The target is an OmpR/PhoB-type domain-containing protein from Clostridia.

Target sequence: MPEKPKVYIQTFYGFDVFVNGRVIYFPSKKSKELLAILVNQRGGSVSLAQVVHILYGNIKESTAKKNIRVVYHRLRRTLEEYGCEEMLIHKRGIFSVHTEWFECDLYEFVKGNETYMTAYTGTYMAEYPWASATIPYLDKIYARMNDNDKTRREIYSEEWIG

Starting binder sequence: MKSIAEEFLEIFLKKIEEIGVDPEKDVPKLQSLLQKEVAKNPDLDVPREDYMAFKKGLFNSKSVEEFREKMKKYIKEKDKKKQ

Co-folded model of the target and the binder:
């Protein structure tokens, strides 16, 4: 579609969405967090129960389910303002994102894209404590590529690159 | 002549002072403020590069003063590249 906006989702240092190069504002913090949960699953399915647990933890499940419906609606409305709501998938209490709708530093990093390897410093979605569970996985990936970076840094230290 | 990044930094620093929180104590709060001020200032077209530099600066600073000095350095280096 020639009118599809260019969407970039950042997860290193913190979670932000850029549409056509400009960061967008989420009036609902819970809606932004819901999107982060889905992005973290990299297109995998997230159940309503998982969302309830992450967003509301100790709240009665029936109340949490009603709140999540509102939160999802607000998320969809926010993305609609920027023309990118089609990244959202919701069917029968299963949530996910169409990963082909946007570029994402997490996704490129996992693929081994060297540009995004230098962007990762061990900080991931710092706004969201639950996201810390992903960091050991990212650190493992970085460590494998870091051996190559050490080799390149040693070459630079010998001044053969300048 | 004051760059977009320099003009925005002055606005953002003033907002941080109103909140009175150092990055070390509540980075998420300052990140939220950064996002809000960039997105809600239609007269400034802050490039993604500058937004990211400010965000990185918040994560890497323990105090507002350290953040200020790091961002002043960032802007100075960016201005040299432009000349």
């Amino acid at each position: 579609m020639p009118e599809k906006p260019k969407v970039y989702i950042q997860t290193f240092y913190g979670f932000d969405v850029f549409v056509n190069g400009r960061v967008i504002y989420f009036p609902s913090k819970k809606s932004k967090e819901l999107l982060a949960i889905l992005v973290n699953q990299r297109g995998g399915s997230v159940s309503l129960a998982q969302v309830v647990h992450i967003l509301y933890g100790n709240i009665k499940e029936s109340t949490a389910k009603k709140n999540i419906r509102v939160v999802y609606h607000r998320l969809r409305r926010t993305l609609e303002e920027y023309g990118c709501e089609e990244m959202l998938i919701h069917k029968r209490g299963i949530f996910s994102v169409h990963t082909e709708w946007f570029e994402c530093d997490l996704y490129e990093f996992v693929k081994g894209n060297e540009t995004y390897m230098t962007a990762y410093t061990g900080t991931y979605m710092a706004e969201y404590p639950w996201a810390s569970a992903t960091i050991p996985y990212l650190d493992k990936i970085y460590a494998r590529m870091n051996d190559n970076d050490k080799t390149r840094r040693e070459i630079y230290s010998e001044e053969w690159i300048g | 002549m004051k760059s977009i990044a320099e003009e925005f930094l002055e606005i953002f620093l003033k907002k941080i002072e109103e909140i009175g929180v150092d990055p070390e104590k509540d980075v998420p709060k300052l990140q939220s403020l950064l996002q809000k001020e960039v997105a809600k200032n239609p007269d400034l077209d802050v490039p993604r590069e500058d937004y990211m530099a400010f965000k990185k600066g918040l994560f890497n600073s323990k105090s507002v003063e350290e953040f200020r000095e790091k961002m002043k350095k960032y802007i100075k280096e960016k201005d040299k590249k432009k000349q």

All structures and outcomes described here come from computation, and none was measured.

The first variant carried Met52Tyr, in the binder's third helix, where methionine had rested against the target's Gln10 and Phe18. The mutation was predicted to impair binding. Tyrosine still reached Gln10 but lost Phe18, suggesting that a flexible chain fitted this strand surface better than a rigid ring. Met52 was kept.

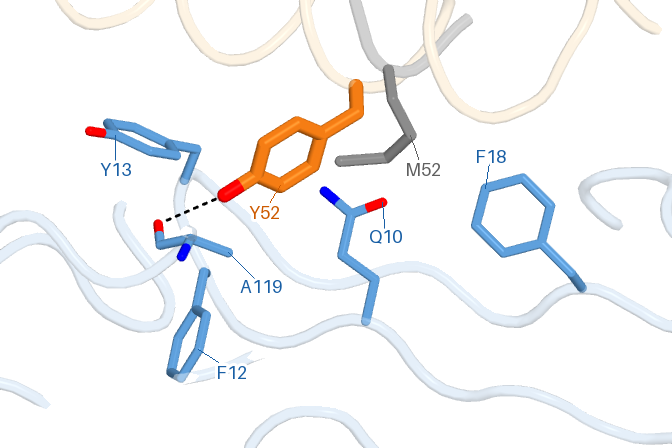
Met52Tyr is shown with the old side chain in gray, the new one in orange, and target residues, including Gln10 and Phe18, in blue. Here and below, any dashes link polar atoms that lie close in one sampled model; some don't hold up in repeat predictions, and the text doesn't count them.

Further along that helix, Phe59Met replaced a ring that lay against the target's Tyr13, Gly14 and Ala126. It was predicted to improve binding greatly, and this variant became the best design so far. Methionine only grazed Tyr13 and Ala126. Elsewhere, binder Lys55 lost contact with target Gly14, but binder Gln35 gained a hydrogen bond to the target's Phe26 backbone, and binder Ala39 met target Val23 and Ile24. Removing the ring may have let the whole binder settle differently.

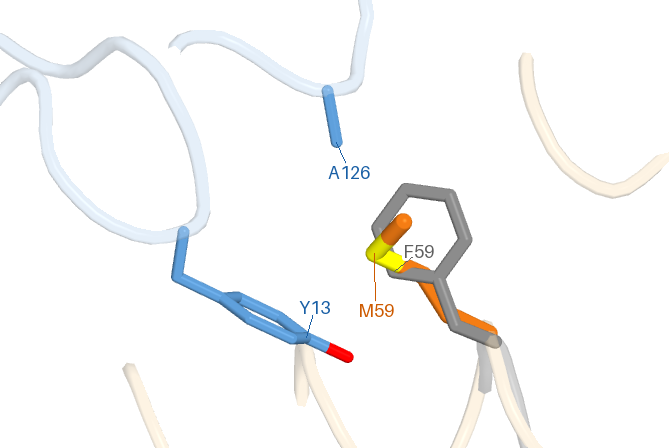
Phe59Met is shown near target Tyr13 and Ala126, with the old binder laid onto the new pose.

Ala39Met enlarged a residue in the binder's second helix that nestled against target Val23, Ile24 and Tyr25 and made a backbone hydrogen bond to Arg22. The change was predicted to be harmful and was dropped. Methionine retained only Tyr25, and binder Gln35 and Asn41 also lost hydrogen bonds to the target. The longer side chain probably pushed the helix away.

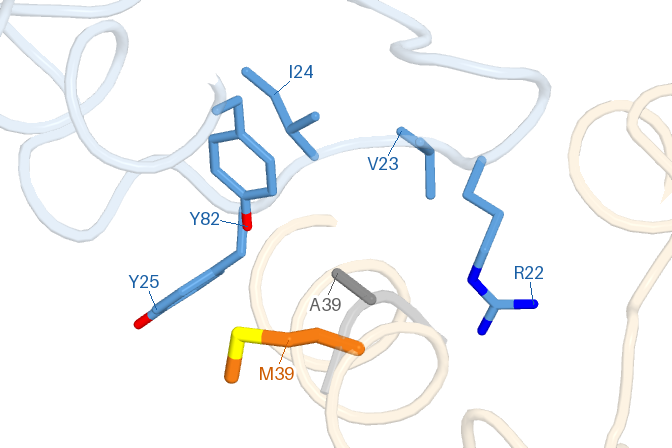
Ala39Met is shown with target Arg22, Val23, Ile24, Tyr25 and Tyr82.

One turn earlier, Gln35Glu put a charge on a residue that touched target Ile24 and Tyr25 and hydrogen-bonded to Asp16 and the Phe26 backbone. Predicted to be helpful, it joined Phe59Met in the best design so far. Glutamate gave up the bond to Asp16, kept the other contacts and formed a salt bridge with target Lys32. That pairing apparently outweighed any repulsion from the nearby Asp16.

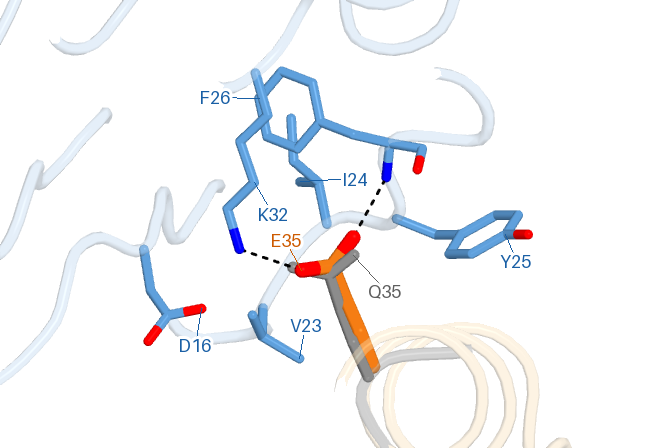
Gln35Glu is shown with target Asp16, Lys32 and Val23 through Phe26.

Ala39Phe placed a ring where the binder's alanine met target Arg22 through Tyr25. This variant was predicted to impair binding, so alanine stayed. Phenylalanine touched only Tyr25, while binder Val38 lost its backbone bond to target Arg22, and binder Lys40 lost target Tyr25 and a salt bridge with Glu81. As with methionine, there seemed to be too little room for a large side chain.

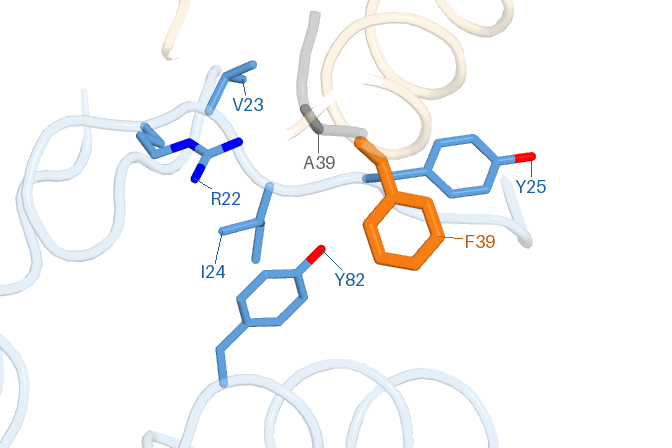
Ala39Phe is shown beside target Arg22 through Tyr25, along with Tyr82.

Arg48Glu reversed a charge in the binder's third helix, where arginine lay across the target's Tyr8 and Phe18. It was predicted to be very harmful and was discarded. The variant could not be placed reliably on the target, so its contacts offered no explanation. A carboxylate may be poorly suited to this aromatic patch.

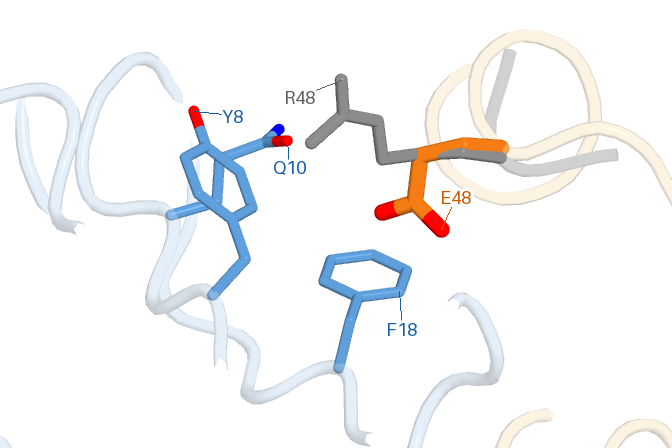
Arg48Glu is shown near target Tyr8, Gln10 and Phe18, with the variant laid onto the earlier design's pose.

In the second helix, Gln31Glu altered a binder residue that only brushed target Glu127. The mutation was predicted to be harmless, though without benefit, and was not adopted. It brought a negative charge close to Glu127, and binder Ala39 lost contact with target Val23. At the rim of the interface, water may have screened the repulsion.

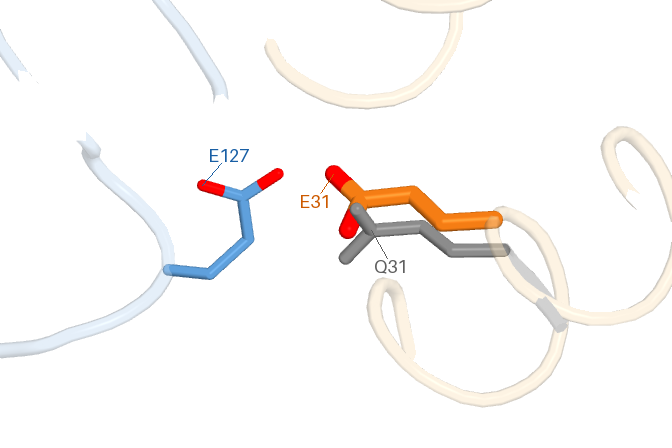
Gln31Glu is shown with target Glu127.

Asn41Arg changed a binder loop residue whose backbone hydrogen-bonded to target Arg22. Predicted binding stayed about the same, and asparagine was retained. The bond survived, as might be expected of one made by the main chain, although binder Lys40 lost its salt bridge with target Glu81.

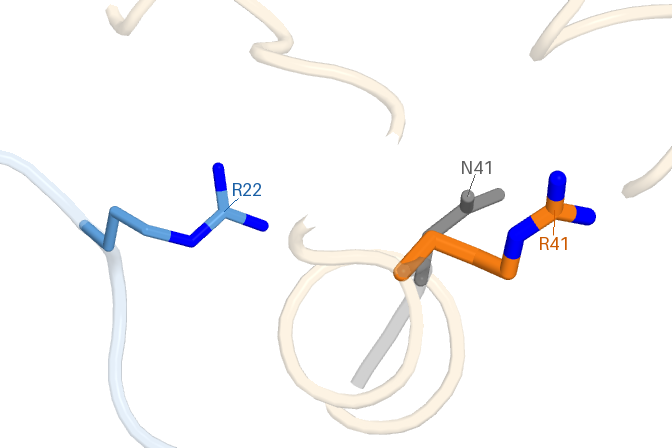
Asn41Arg is shown with target Arg22.

Glu35Lys reversed the binder charge that paired with target Lys32, at a residue also contacting Ile24, Tyr25 and the Phe26 backbone. It was predicted to impair binding severely and was rejected. Lysine formed a salt bridge with target Asp16 and touched Val23, but it lost the earlier contacts and sat near the positive Lys32. Binder Ala39 also came away from target Val23, Ile24 and Tyr25. The new salt bridge, even with a backbone bond gained between binder Arg48 and target Gly21, apparently could not make up for a dislodged helix.

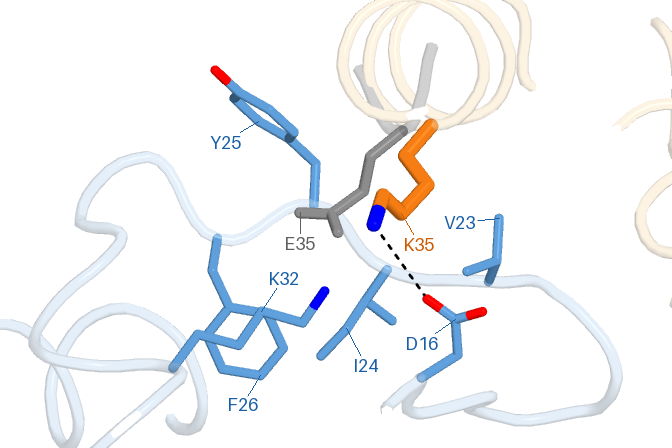
Glu35Lys is shown among target Asp16, Lys32 and Val23 through Phe26.

Lys55Glu lay in the binder's third helix. Although close to target Lys32, the original lysine formed salt bridges with target Asp16 and Glu127 and a hydrogen bond to the Phe15 backbone. The mutation was predicted to be very harmful, and Lys55 remained. No dependable binding arrangement emerged, but a glutamate between two acidic residues would probably turn attraction into repulsion.

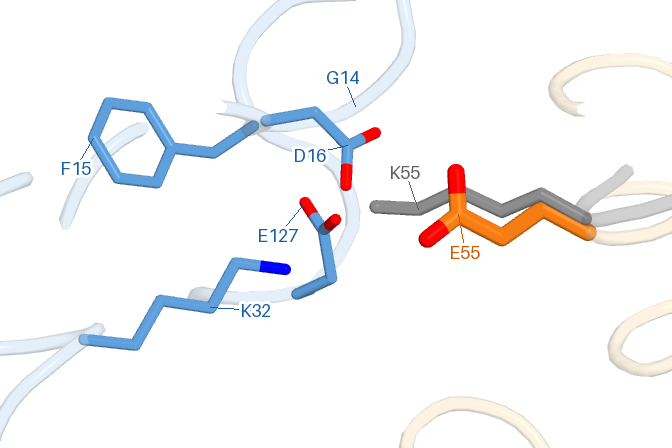
Lys55Glu is shown near target Gly14, Phe15, Asp16, Lys32 and Glu127, with the variant laid onto the earlier design's pose.

Val38Ala trimmed a side chain in the binder's second helix that leaned on target Val23, while its backbone bonded to Arg22. This was predicted to improve binding, and it was added to the best design so far. Alanine kept the backbone bond and lost Val23, so the contacts did not explain the gain. Its small size or stronger preference for helices may have helped.

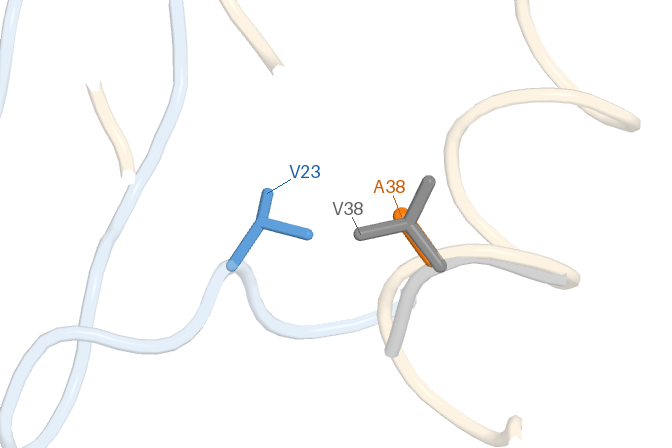
Val38Ala is shown with target Val23.

Asn60Asp added a charge to a residue in the binder's third helix that hydrogen-bonded to target Tyr13. It was predicted to be harmless but no improvement, and was left out. Aspartate, similar in shape and also able to accept hydrogen bonds, kept that link, while binder Tyr51 lost its bond to target Asp16.

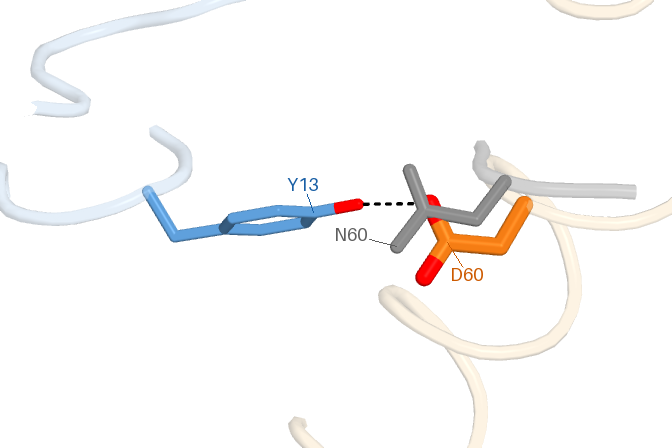
Asn60Asp is shown with target Tyr13.

Arg48Ala removed most of a binder side chain that covered target Tyr8 and Phe18 and by then hydrogen-bonded to Gln10. The predicted effect was neutral, so arginine stayed. Alanine still touched Phe18 and made a backbone bond with target Gly21. Binder Met52 reached target Tyr8, and binder Asp45 formed a salt bridge with target Arg22, perhaps compensating. The harm from Arg48Glu therefore more likely came from introducing glutamate than from losing arginine.

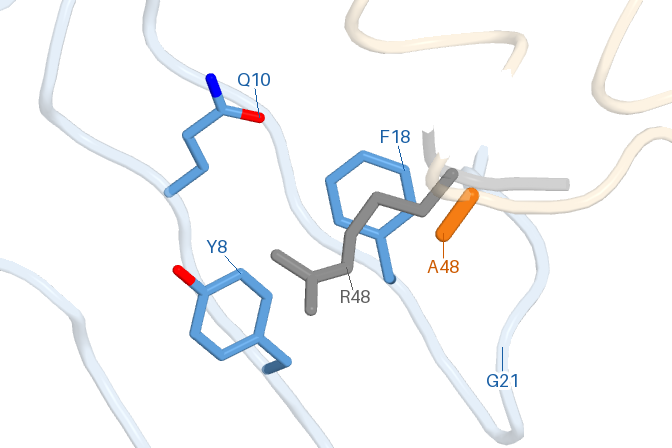
Arg48Ala is shown with target Tyr8, Gln10, Phe18 and Gly21.

Ser32Ala removed a hydroxyl in the binder's second helix, where serine skimmed target Tyr25 and Lys29. Predicted to be harmless without helping, it was not carried forward. Alanine kept a faint contact with Tyr25, and binder Met59 lost target Ala126. The hydroxyl seemed to contribute little.

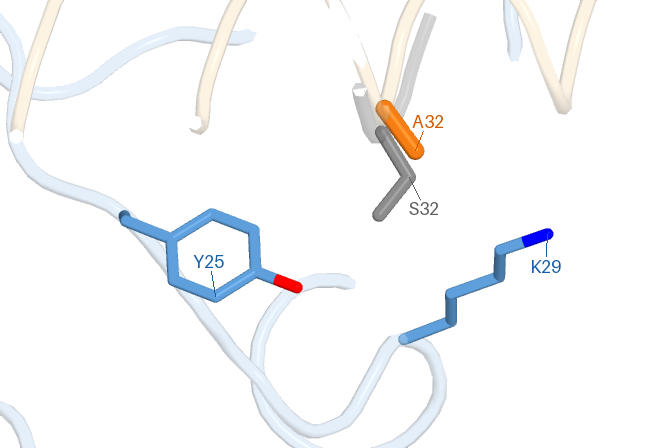
Ser32Ala is shown with target Tyr25 and Lys29.

Lys36Arg exchanged positive residues where the same helix rested on target Tyr25. It left predicted binding essentially unchanged, and lysine was kept. Arginine made the same contact, probably because either long side chain could lie along the ring.

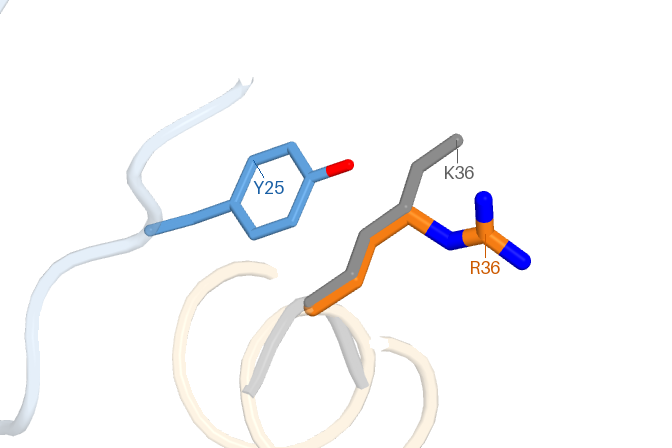
Lys36Arg is shown with target Tyr25.

The best design overall carried Gln35Glu+Val38Ala+Phe59Met. It was predicted to bind far better than the starting design, and its interface was modelled with confidence.

Final binder sequence: MKSIAEEFLEIFLKKIEEIGVDPEKDVPKLQSLLEKEAAKNPDLDVPREDYMAFKKGLMNSKSVEEFREKMKKYIKEKDKKKQ

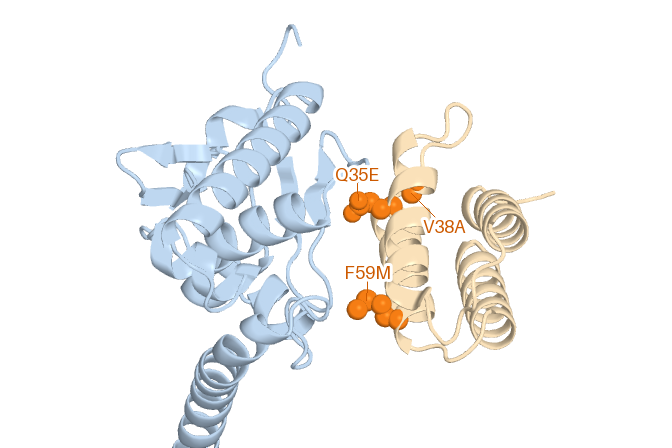
The final complex is shown with the target in pale blue, the binder in pale orange, and the side chains that differ from the start as orange spheres.

For this target, the predictions favor a binder whose second helix lies close along target Arg22 through Phe26. They prefer alanine at binder positions 38 and 39, and glutamate at 35 to pair with target Lys32. On the third helix, they favor Lys55 between target Asp16 and Glu127, flexible Met52 against target Gln10 and Phe18, and Met59 beside target Tyr13 and Ala126. Binder Tyr51 also contacts target Asp16, Phe18 and Val23, though it was never varied. Binder positions 31, 32, 36, 41 and 60 each tolerated the one substitution tried, and 48 accepted alanine. The predictions argue against bulk at 39, lysine at 35, glutamate at 48 or 55, tyrosine at 52 and a return to phenylalanine at 59.